How does a protein grip a surface that is oily in one place and charged right next door? Our target, a DNA primase/nucleoside triphosphatase C-terminal domain-containing protein from an unclassified Arthrobacter, offers a hydrophobic helix flanked by acidic and basic side chains. Our binder, a nanobody, has to accommodate both. Every structure and binding effect here is a computed prediction, and none is an experimental measurement.

Here is the target: MSAPNHRQFLSECLERVPAKQPGLSDDELYGLYLSWCLLNARKPGPIASLWAAVRQEGYLQQHRGGRTEWPDLCMTGPAAVDYILASRPSLL

And here is the starting nanobody: EVQLVESGGGLVQPGRSLTLSCAASGFTLENKVAGWYRQAPGKQRELVAAILKGTTRYADSVKGRFTISRDNAKNSIYLQMNSLRPEDTALYYCAAVVFSERVDYWGQGTQVTVSS

Structure prediction before any mutation:
């Protein structure tokens, strides 16, 4: 059973989209979760609890190169803006 | 091929308004993070405003005065700047992040000068 914070995170920060490649990676999803925690002044929970909550939602799951991706998920919301801007490939 | 082209900069008096435009070509802005940065002489470049879908972010110094918007049909973003102050004087850059491809694009900048 997912914690209330995890359900709120998922509903605020993720959007279902037509499946795409590359999918949202587990590193990106975790980074987004940390961004959401920072924005909302919350302590991150155990990572295993996050993955348990994610698995309960029934998102499309794909394994590539030993990593999990979610092709039908896209980032949205204020935490996503902060995460994407902090992750920019170049500064100039 | 890929371009971001800013326009609308100029010299204005304090308290007046100005609208910046940024048109993208060679890629679509829809569902991308896009926004405005500015750099004043002797200062670091700073984020002014950003937009992703219906979500906007503003620097504290411009909240309530500046509004970012996007027109997907024209593949453009805009910055409405109201109640301009001399400290808003800067070179303003349009930027967009194509996160899935790990690239960002920048315009050449448009100068805004607020002076009495």
């Amino acid at each position: 059973m997912s914690a209330p914070n995890h359900r709120q995170f998922l509903s605020e920060c993720l959007e279902r989209v037509p499946a795409k490649q590359p999918g949202l990676s587990d590193d990106e999803l975790y980074g987004l979760y940390l961004s959401w925690c920072l924005l909302n002044a919350r302590k991150p929970g155990p990572i295993a609890s996050l993955w348990a909550a994610v698995r309960q939602e029934g998102y499309l799951q794909q394994h590539r190169g030993g990593r999990t991706e979610w092709p039908d998920l896209c980032m949205t919301g204020p935490a996503a803006v902060d995460y994407i801007l902090a992750s920019r490939p170049s500064l100039l | 091929e890929v371009q971001l082209v800013e326009s609308g900069g100029g010299l204005v008096q304090p308290g007046r308004s100005l609208t910046l435009s940024c048109a993208a070509s060679g890629f679509t802005l829809e569902n991308k993070v896009a926004g405005w940065y500015r750099q004043a002489p002797g200062k670091q470049r700073e984020l002014v405003a950003a937009i992703l879908k219906g979500t906007t972010r503003y620097a504290d110094s411009v909240k309530g005065r500046f509004t970012i918007s996007r027109d997907n049909a024209k593949n453009s973003i805009y910055l409405q700047m109201n109640s301009l102050r001399p400290e808003d004087t800067a070179l303003y850059y349009c930027a967009a992040v194509v996160f899935s491809e790990r690239v960002d694009y920048w315009g050449q900048g448009t100068q805004v000068t607020v002076s009495s």

Numbering runs sequentially along each chain, without an antibody scheme. Each candidate makes substitutions in the current lead, the best nanobody so far, and is compared with it.

## Candidate 1: positions 53 and 99

The way I see it, lysine 53 to asparagine with phenylalanine 99 to isoleucine is a non-event for predicted binding. The salt bridge to target Glu15 disappears, and where Phe99 touched target Glu28, Met75, Tyr83 and Ile84, isoleucine keeps only Ile84. A new hydrogen bond from binder Thr55 to the target's Gly77 backbone may compensate. We keep the starting design.

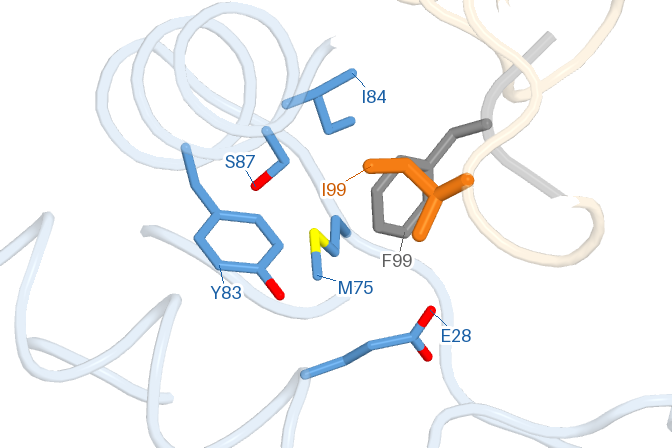
Phenylalanine 99 to isoleucine near target Met75 and Ile84, with the old side chain gray, the new one orange and target residues blue. Here and below, any dashes link polar atoms that lie close in one sampled model; the description keeps to bonds found in a majority of the models.

## Candidate 2: positions 53 and 55

With lysine 53 to leucine and threonine 55 to tryptophan, predicted affinity drops sharply. No reliable binding arrangement emerges. Losing the bridge to target Glu15 was tolerated before, so I suspect tryptophan is too bulky where threonine lay against target Gly77, Pro78 and Val81.

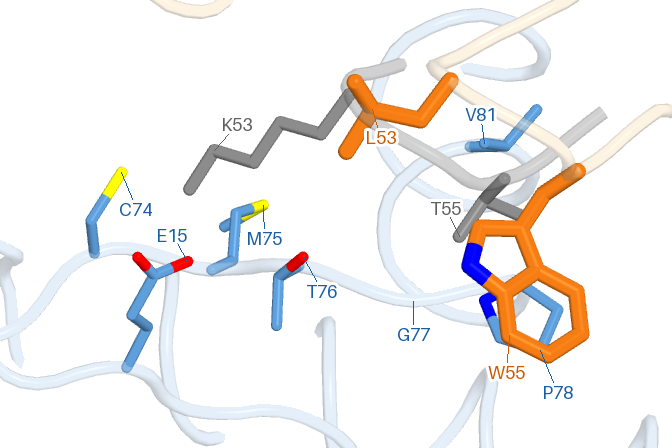
Threonine 55 to tryptophan and lysine 53 to leucine, near target Glu15, Pro78 and Val81.

## Candidate 3: positions 99 and 104

For modelled binding, phenylalanine 99 to glutamate with aspartate 104 to methionine is inconsequential. Methionine gives up aspartate's salt bridge to target Arg88 and hydrogen bond to Ser90. Glu99 loses the aromatic packing and approaches the target's like-charged Glu28, but pairs with Arg88, perhaps offsetting those costs.

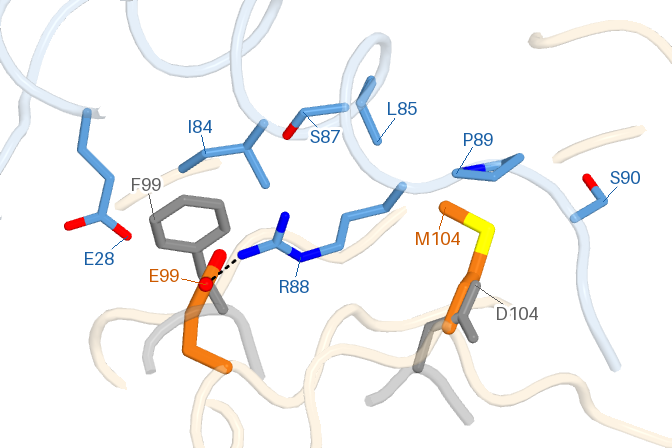
Phenylalanine 99 to glutamate and aspartate 104 to methionine, near target Glu28 and Arg88.

## Candidate 4: positions 52 and 97

I read leucine 52 to isoleucine with valine 97 to proline as a large predicted loss. Leu52 touched target Val81, and Val97 touched target Ile84 and Arg88. Their replacements cannot be placed confidently, though proline, lacking a backbone hydrogen-bond donor, may distort the base of CDR3.

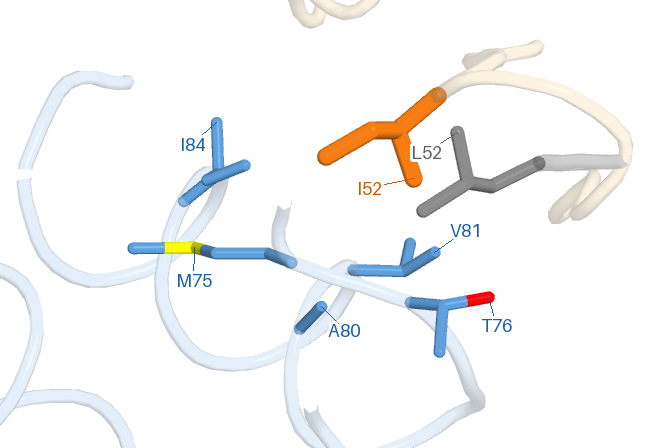
Leucine 52 to isoleucine, near target Met75, Ala80 and Val81.

## Candidate 5: positions 97 and 104

With valine 97 to leucine and aspartate 104 to glutamine, expected affinity goes down. Both original residues contacted target Arg88. The new geometry is uncertain, but glutamine cannot supply aspartate's charge, and the longer leucine might crowd the site.

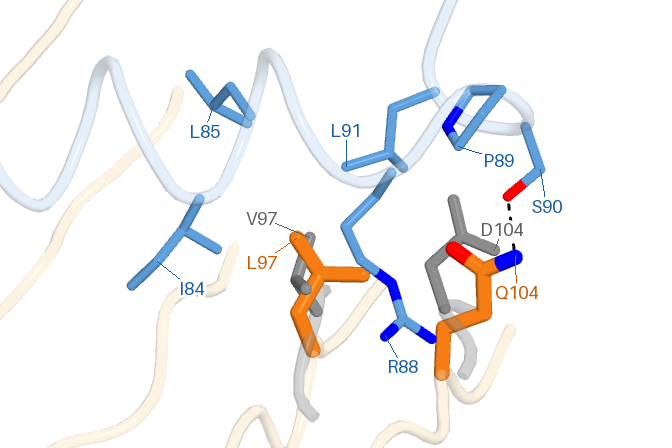
Valine 97 to leucine and aspartate 104 to glutamine, near target Ile84, Arg88 and Ser90.

## Candidate 6: positions 53 and 99

For computed binding, lysine 53 to histidine with phenylalanine 99 to histidine is harmful. Without a dependable pose, I can only reason from chemistry: mostly neutral yet polar, histidine may replace neither lysine's charge beside target Glu15 nor phenylalanine's oily surface against Met75 and Ile84.

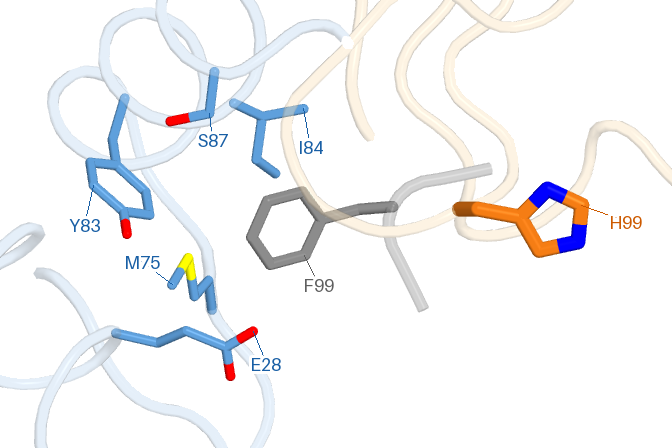
Phenylalanine 99 to histidine, overlaid on the lead's pose near target Met75 and Ile84.

## Candidate 7: positions 33 and 57

To my eye, valine 33 to leucine with arginine 57 to tyrosine is a predicted draw. In CDR1, Leu33 adds target Val81 to valine's contacts with Ile84 and Leu85. In CDR2, Tyr57 forfeits the salt bridge to target Asp82 and only grazes Val81. The effects may cancel.

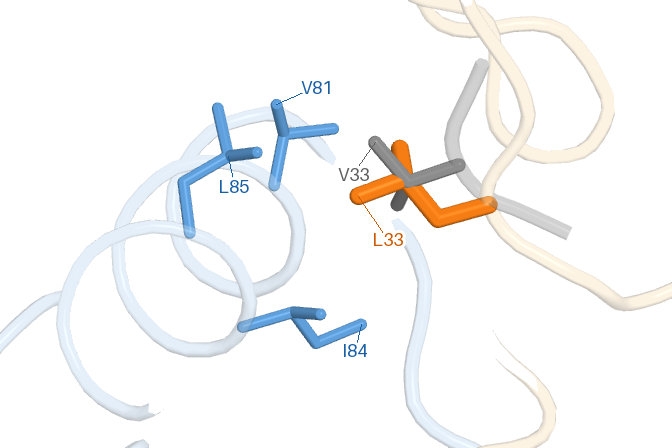
Valine 33 to leucine, near target Val81, Ile84 and Leu85.

## Candidate 8: positions 53 and 102

With lysine 53 to asparagine and arginine 102 to tyrosine, predicted affinity stays about the same. Salt bridges to target Glu15 and Glu28 vanish with little to replace them. Perhaps they contribute little, as often happens when water competes for charges.

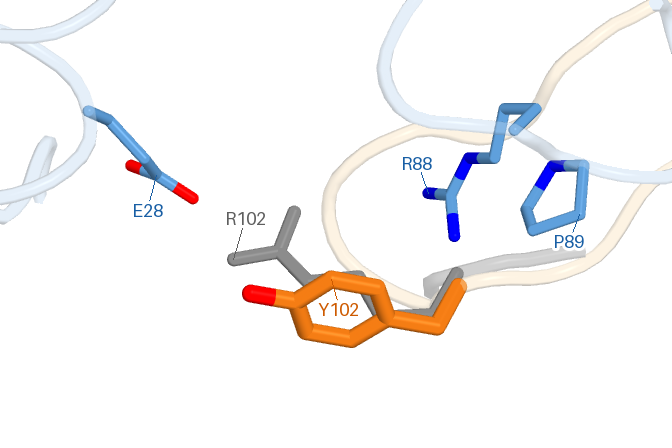
Arginine 102 to tyrosine, near target Glu28 and Arg88.

## Candidate 9: positions 55 and 102

For modelled binding, threonine 55 to lysine with arginine 102 to tryptophan is very harmful. The complex is too uncertain to inspect. Since position 102 has already tolerated an aromatic ring, my suspicion falls on the long lysine, where compact threonine fitted against target Gly77 and Pro78.

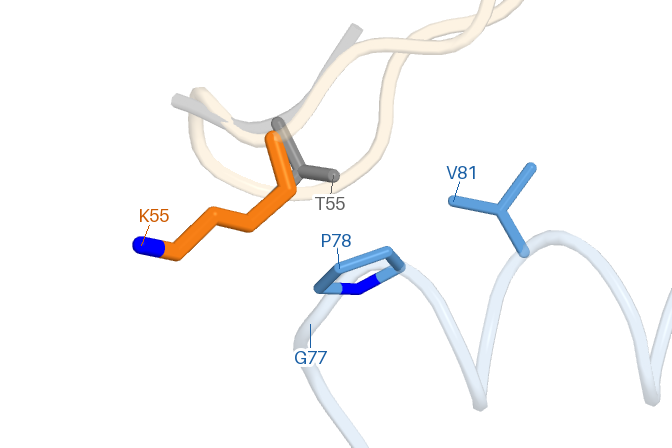
Threonine 55 to lysine, near target Gly77, Pro78 and Val81.

## Candidate 10: positions 33 and 57

As I see it, valine 33 to proline with arginine 57 to glutamate is a heavy predicted loss. No convincing pose results. Glutamate could repel arginine's former partner, target Asp82, while proline could disturb the packing against target Ile84 and Leu85.

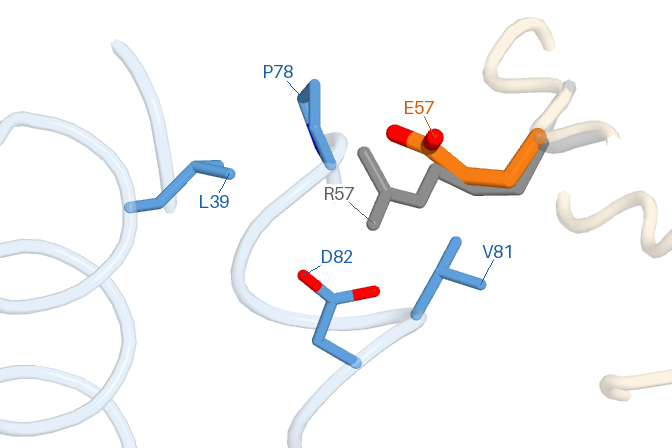
Arginine 57 to glutamate, overlaid on the lead's pose near target Val81 and Asp82.

## Candidate 11: position 102

Predicted affinity for the arginine 102 to asparagine variant goes up. The bridge to target Glu28 gives way to side-chain and backbone hydrogen bonds with target Arg88, and binder Trp106 gains one to target Ser90. Tyrosine also removed this charge, in a pair that showed no gain, so the new bonds probably matter. This becomes the current lead.

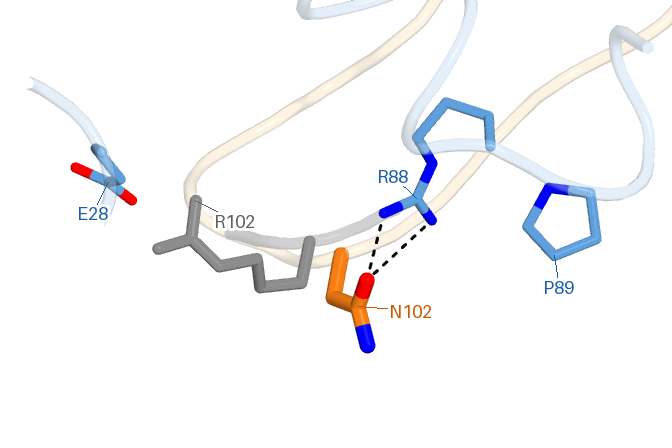
Arginine 102 to asparagine, near target Glu28 and Arg88.

## Candidate 12: positions 102 and 104

For expected binding, asparagine 102 to glutamate with aspartate 104 to asparagine is severely damaging. Both replacements still touch target Arg88, but the hydrogen bonds and salt bridge to it are gone, as are bonds to target Ser90 and Leu91. Apparently the negative charge cannot simply move between these positions.

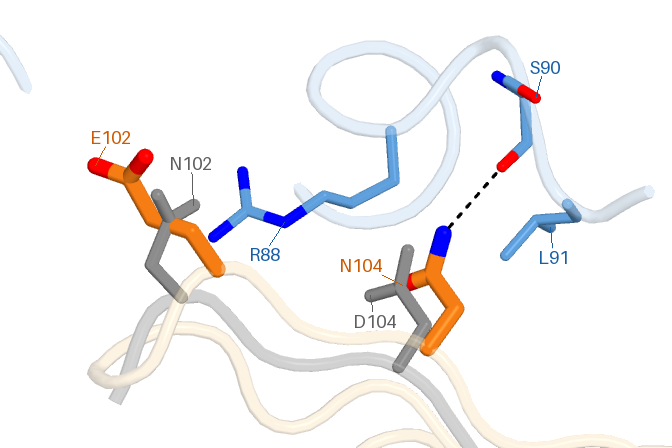
Aspartate 104 to asparagine and asparagine 102 to glutamate, near target Arg88, Ser90 and Leu91.

## Candidate 13: positions 33 and 100

I take valine 33 to phenylalanine with serine 100 to glycine as a predicted gain. The ring keeps target Ile84 and Leu85 and reaches Leu91. Serine had no steady partner, whereas flexible Gly100 makes a backbone hydrogen bond to target Glu28. Either could outweigh the contacts lost by binder Val97 and Asn102, and both go into the current lead.

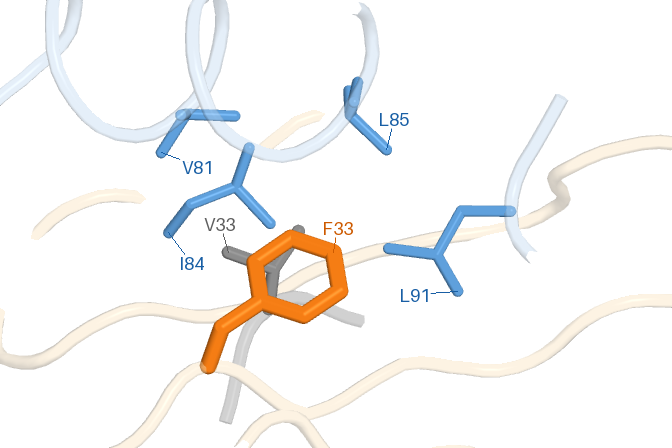
Valine 33 to phenylalanine, near target Ile84, Leu85 and Leu91.

## Candidate 14: positions 55 and 101

With threonine 55 to histidine and glutamate 101 to tyrosine, computed affinity falls steeply. Tyr101 trades a backbone bond to target Arg88 for broad packing around Leu24, Met75 and Tyr83. But the nanobody shifts: His55 loses target Val81, and binder Phe33 and Tyr37 lose contacts with target Leu91. Attractive local packing may come at the wider interface's expense.

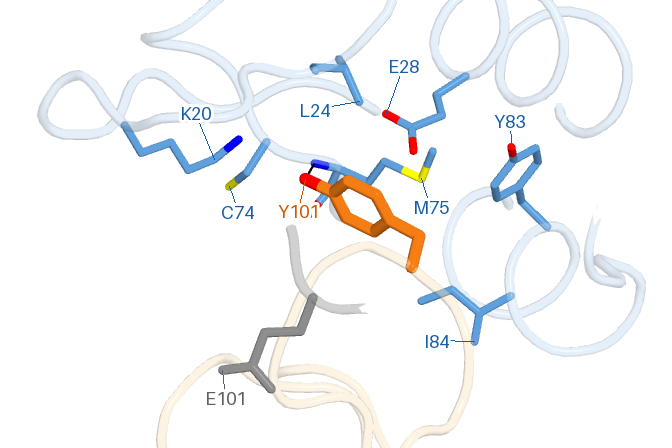
Glutamate 101 to tyrosine near target Leu24, Met75 and Tyr83, with the old binder overlaid on the new pose.

## Candidate 15: positions 57 and 104

For predicted binding, arginine 57 to tyrosine with aspartate 104 to phenylalanine does major harm. The salt bridges to target Asp82 and Arg88 become impossible, and no trustworthy pose appears. Each was dispensable in an earlier pair, but compensation may be missing here.

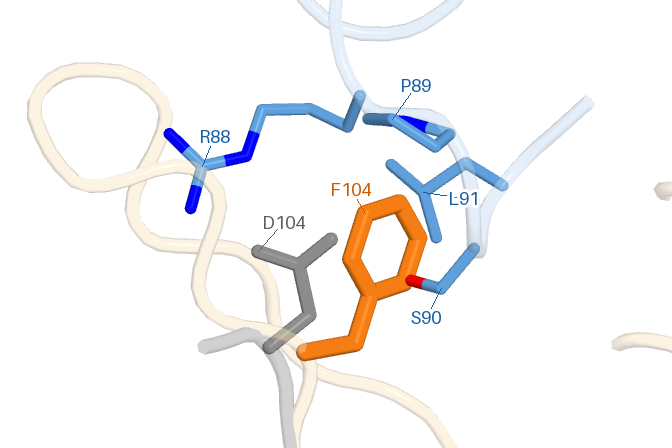
Aspartate 104 to phenylalanine, overlaid on the lead's pose near target Arg88 and Ser90.

## Candidate 16: positions 100 and 103

In my reading, glycine 100 to asparagine with valine 103 to tryptophan hardly changes modelled binding. Asn100 keeps the bond to target Glu28 and adds others to Gly23 and Glu69, perhaps offset by binder Glu101 releasing target Arg88. Tryptophan, like valine, merely brushes Arg88. Neither substitution is kept.

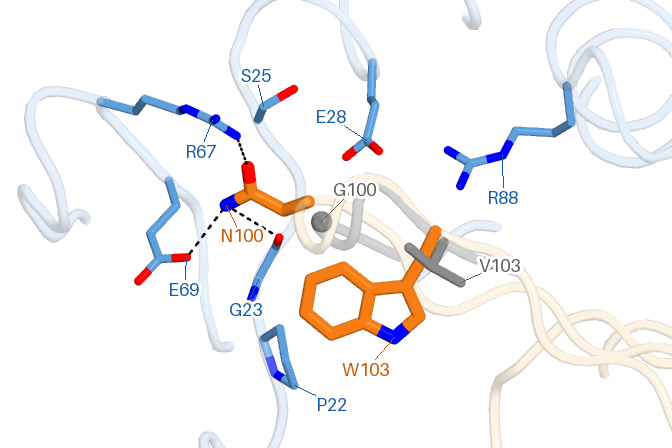
Glycine 100 to asparagine and valine 103 to tryptophan, near target Gly23, Glu28, Glu69 and Arg88.

## Candidate 17: positions 99 and 101

With phenylalanine 99 to leucine and glutamate 101 to glycine, predicted affinity rises. Leucine retains target Leu24, Met75 and Ile84 and adds Glu28. Gly101 drops the backbone bond to target Arg88, while binder Val97 regains target Ile84 and Leu91. Perhaps a more flexible loop settles better. Both join the current lead.

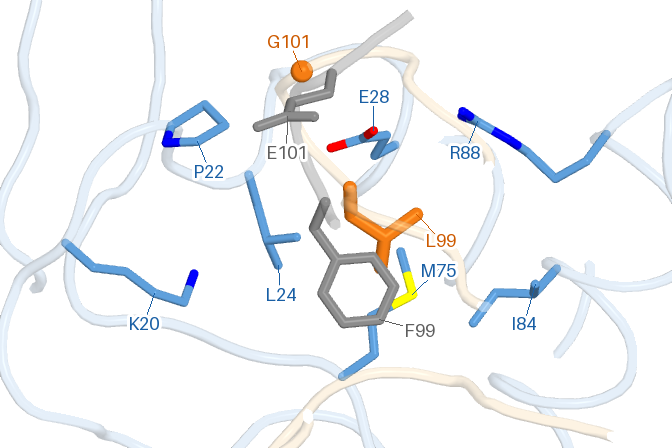
Phenylalanine 99 to leucine and glutamate 101 to glycine, near target Pro22, Leu24, Met75 and Ile84.

## Candidate 18: position 99

For computed binding, leucine 99 to glutamate is detrimental. It keeps target Leu24 and Met75 but loses Glu28 and Ile84. Unlike in candidate 3, glutamate finds no bridge to target Arg88, probably leaving its charge poorly accommodated among oily neighbours. Leucine stays.

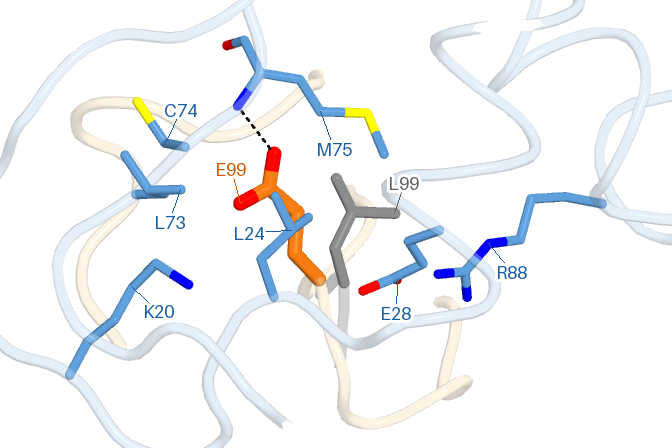
Leucine 99 to glutamate, near target Leu24, Glu28 and Met75.

## What this target asks for

Candidate 17 is the best overall, predicted to bind far better than the start. It carries Phe33, Leu99, Gly100, Gly101 and Asn102.

Here is its sequence: EVQLVESGGGLVQPGRSLTLSCAASGFTLENKFAGWYRQAPGKQRELVAAILKGTTRYADSVKGRFTISRDNAKNSIYLQMNSLRPEDTALYYCAAVVLGGNVDYWGQGTQVTVSS

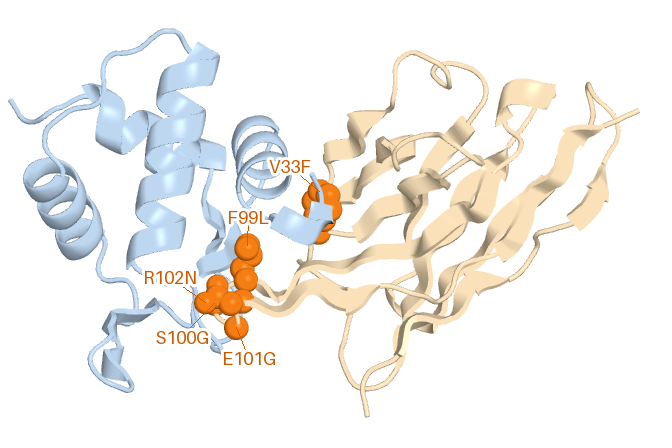
The final complex, with the target pale blue, the binder pale orange and side chains differing from the start as orange spheres.

The predictions favor hydrophobic coverage: binder Phe33, Leu52 and Val97 across target Val81, Ile84, Leu85 and Leu91, and binder Leu99 against target Leu24 and Met75. In CDR3, they favor glycines at 100 and 101, although each arrived with another substitution. Only Asn102 earns its gain alone, and its contacts do not persist in the final model.

Around that core, they favor keeping compact binder Thr55, Asp104 facing target Arg88 and Ser90, and framework Tyr37 and Trp106 holding the target's tail. Binder Lys53 and Arg57 supply salt bridges that look more negotiable. They disfavor an unpaired negative charge at 99 and, judging from paired substitutions, bulk at 55, proline at 33 or 97, and removing Asp104 without giving target Arg88 another salt bridge.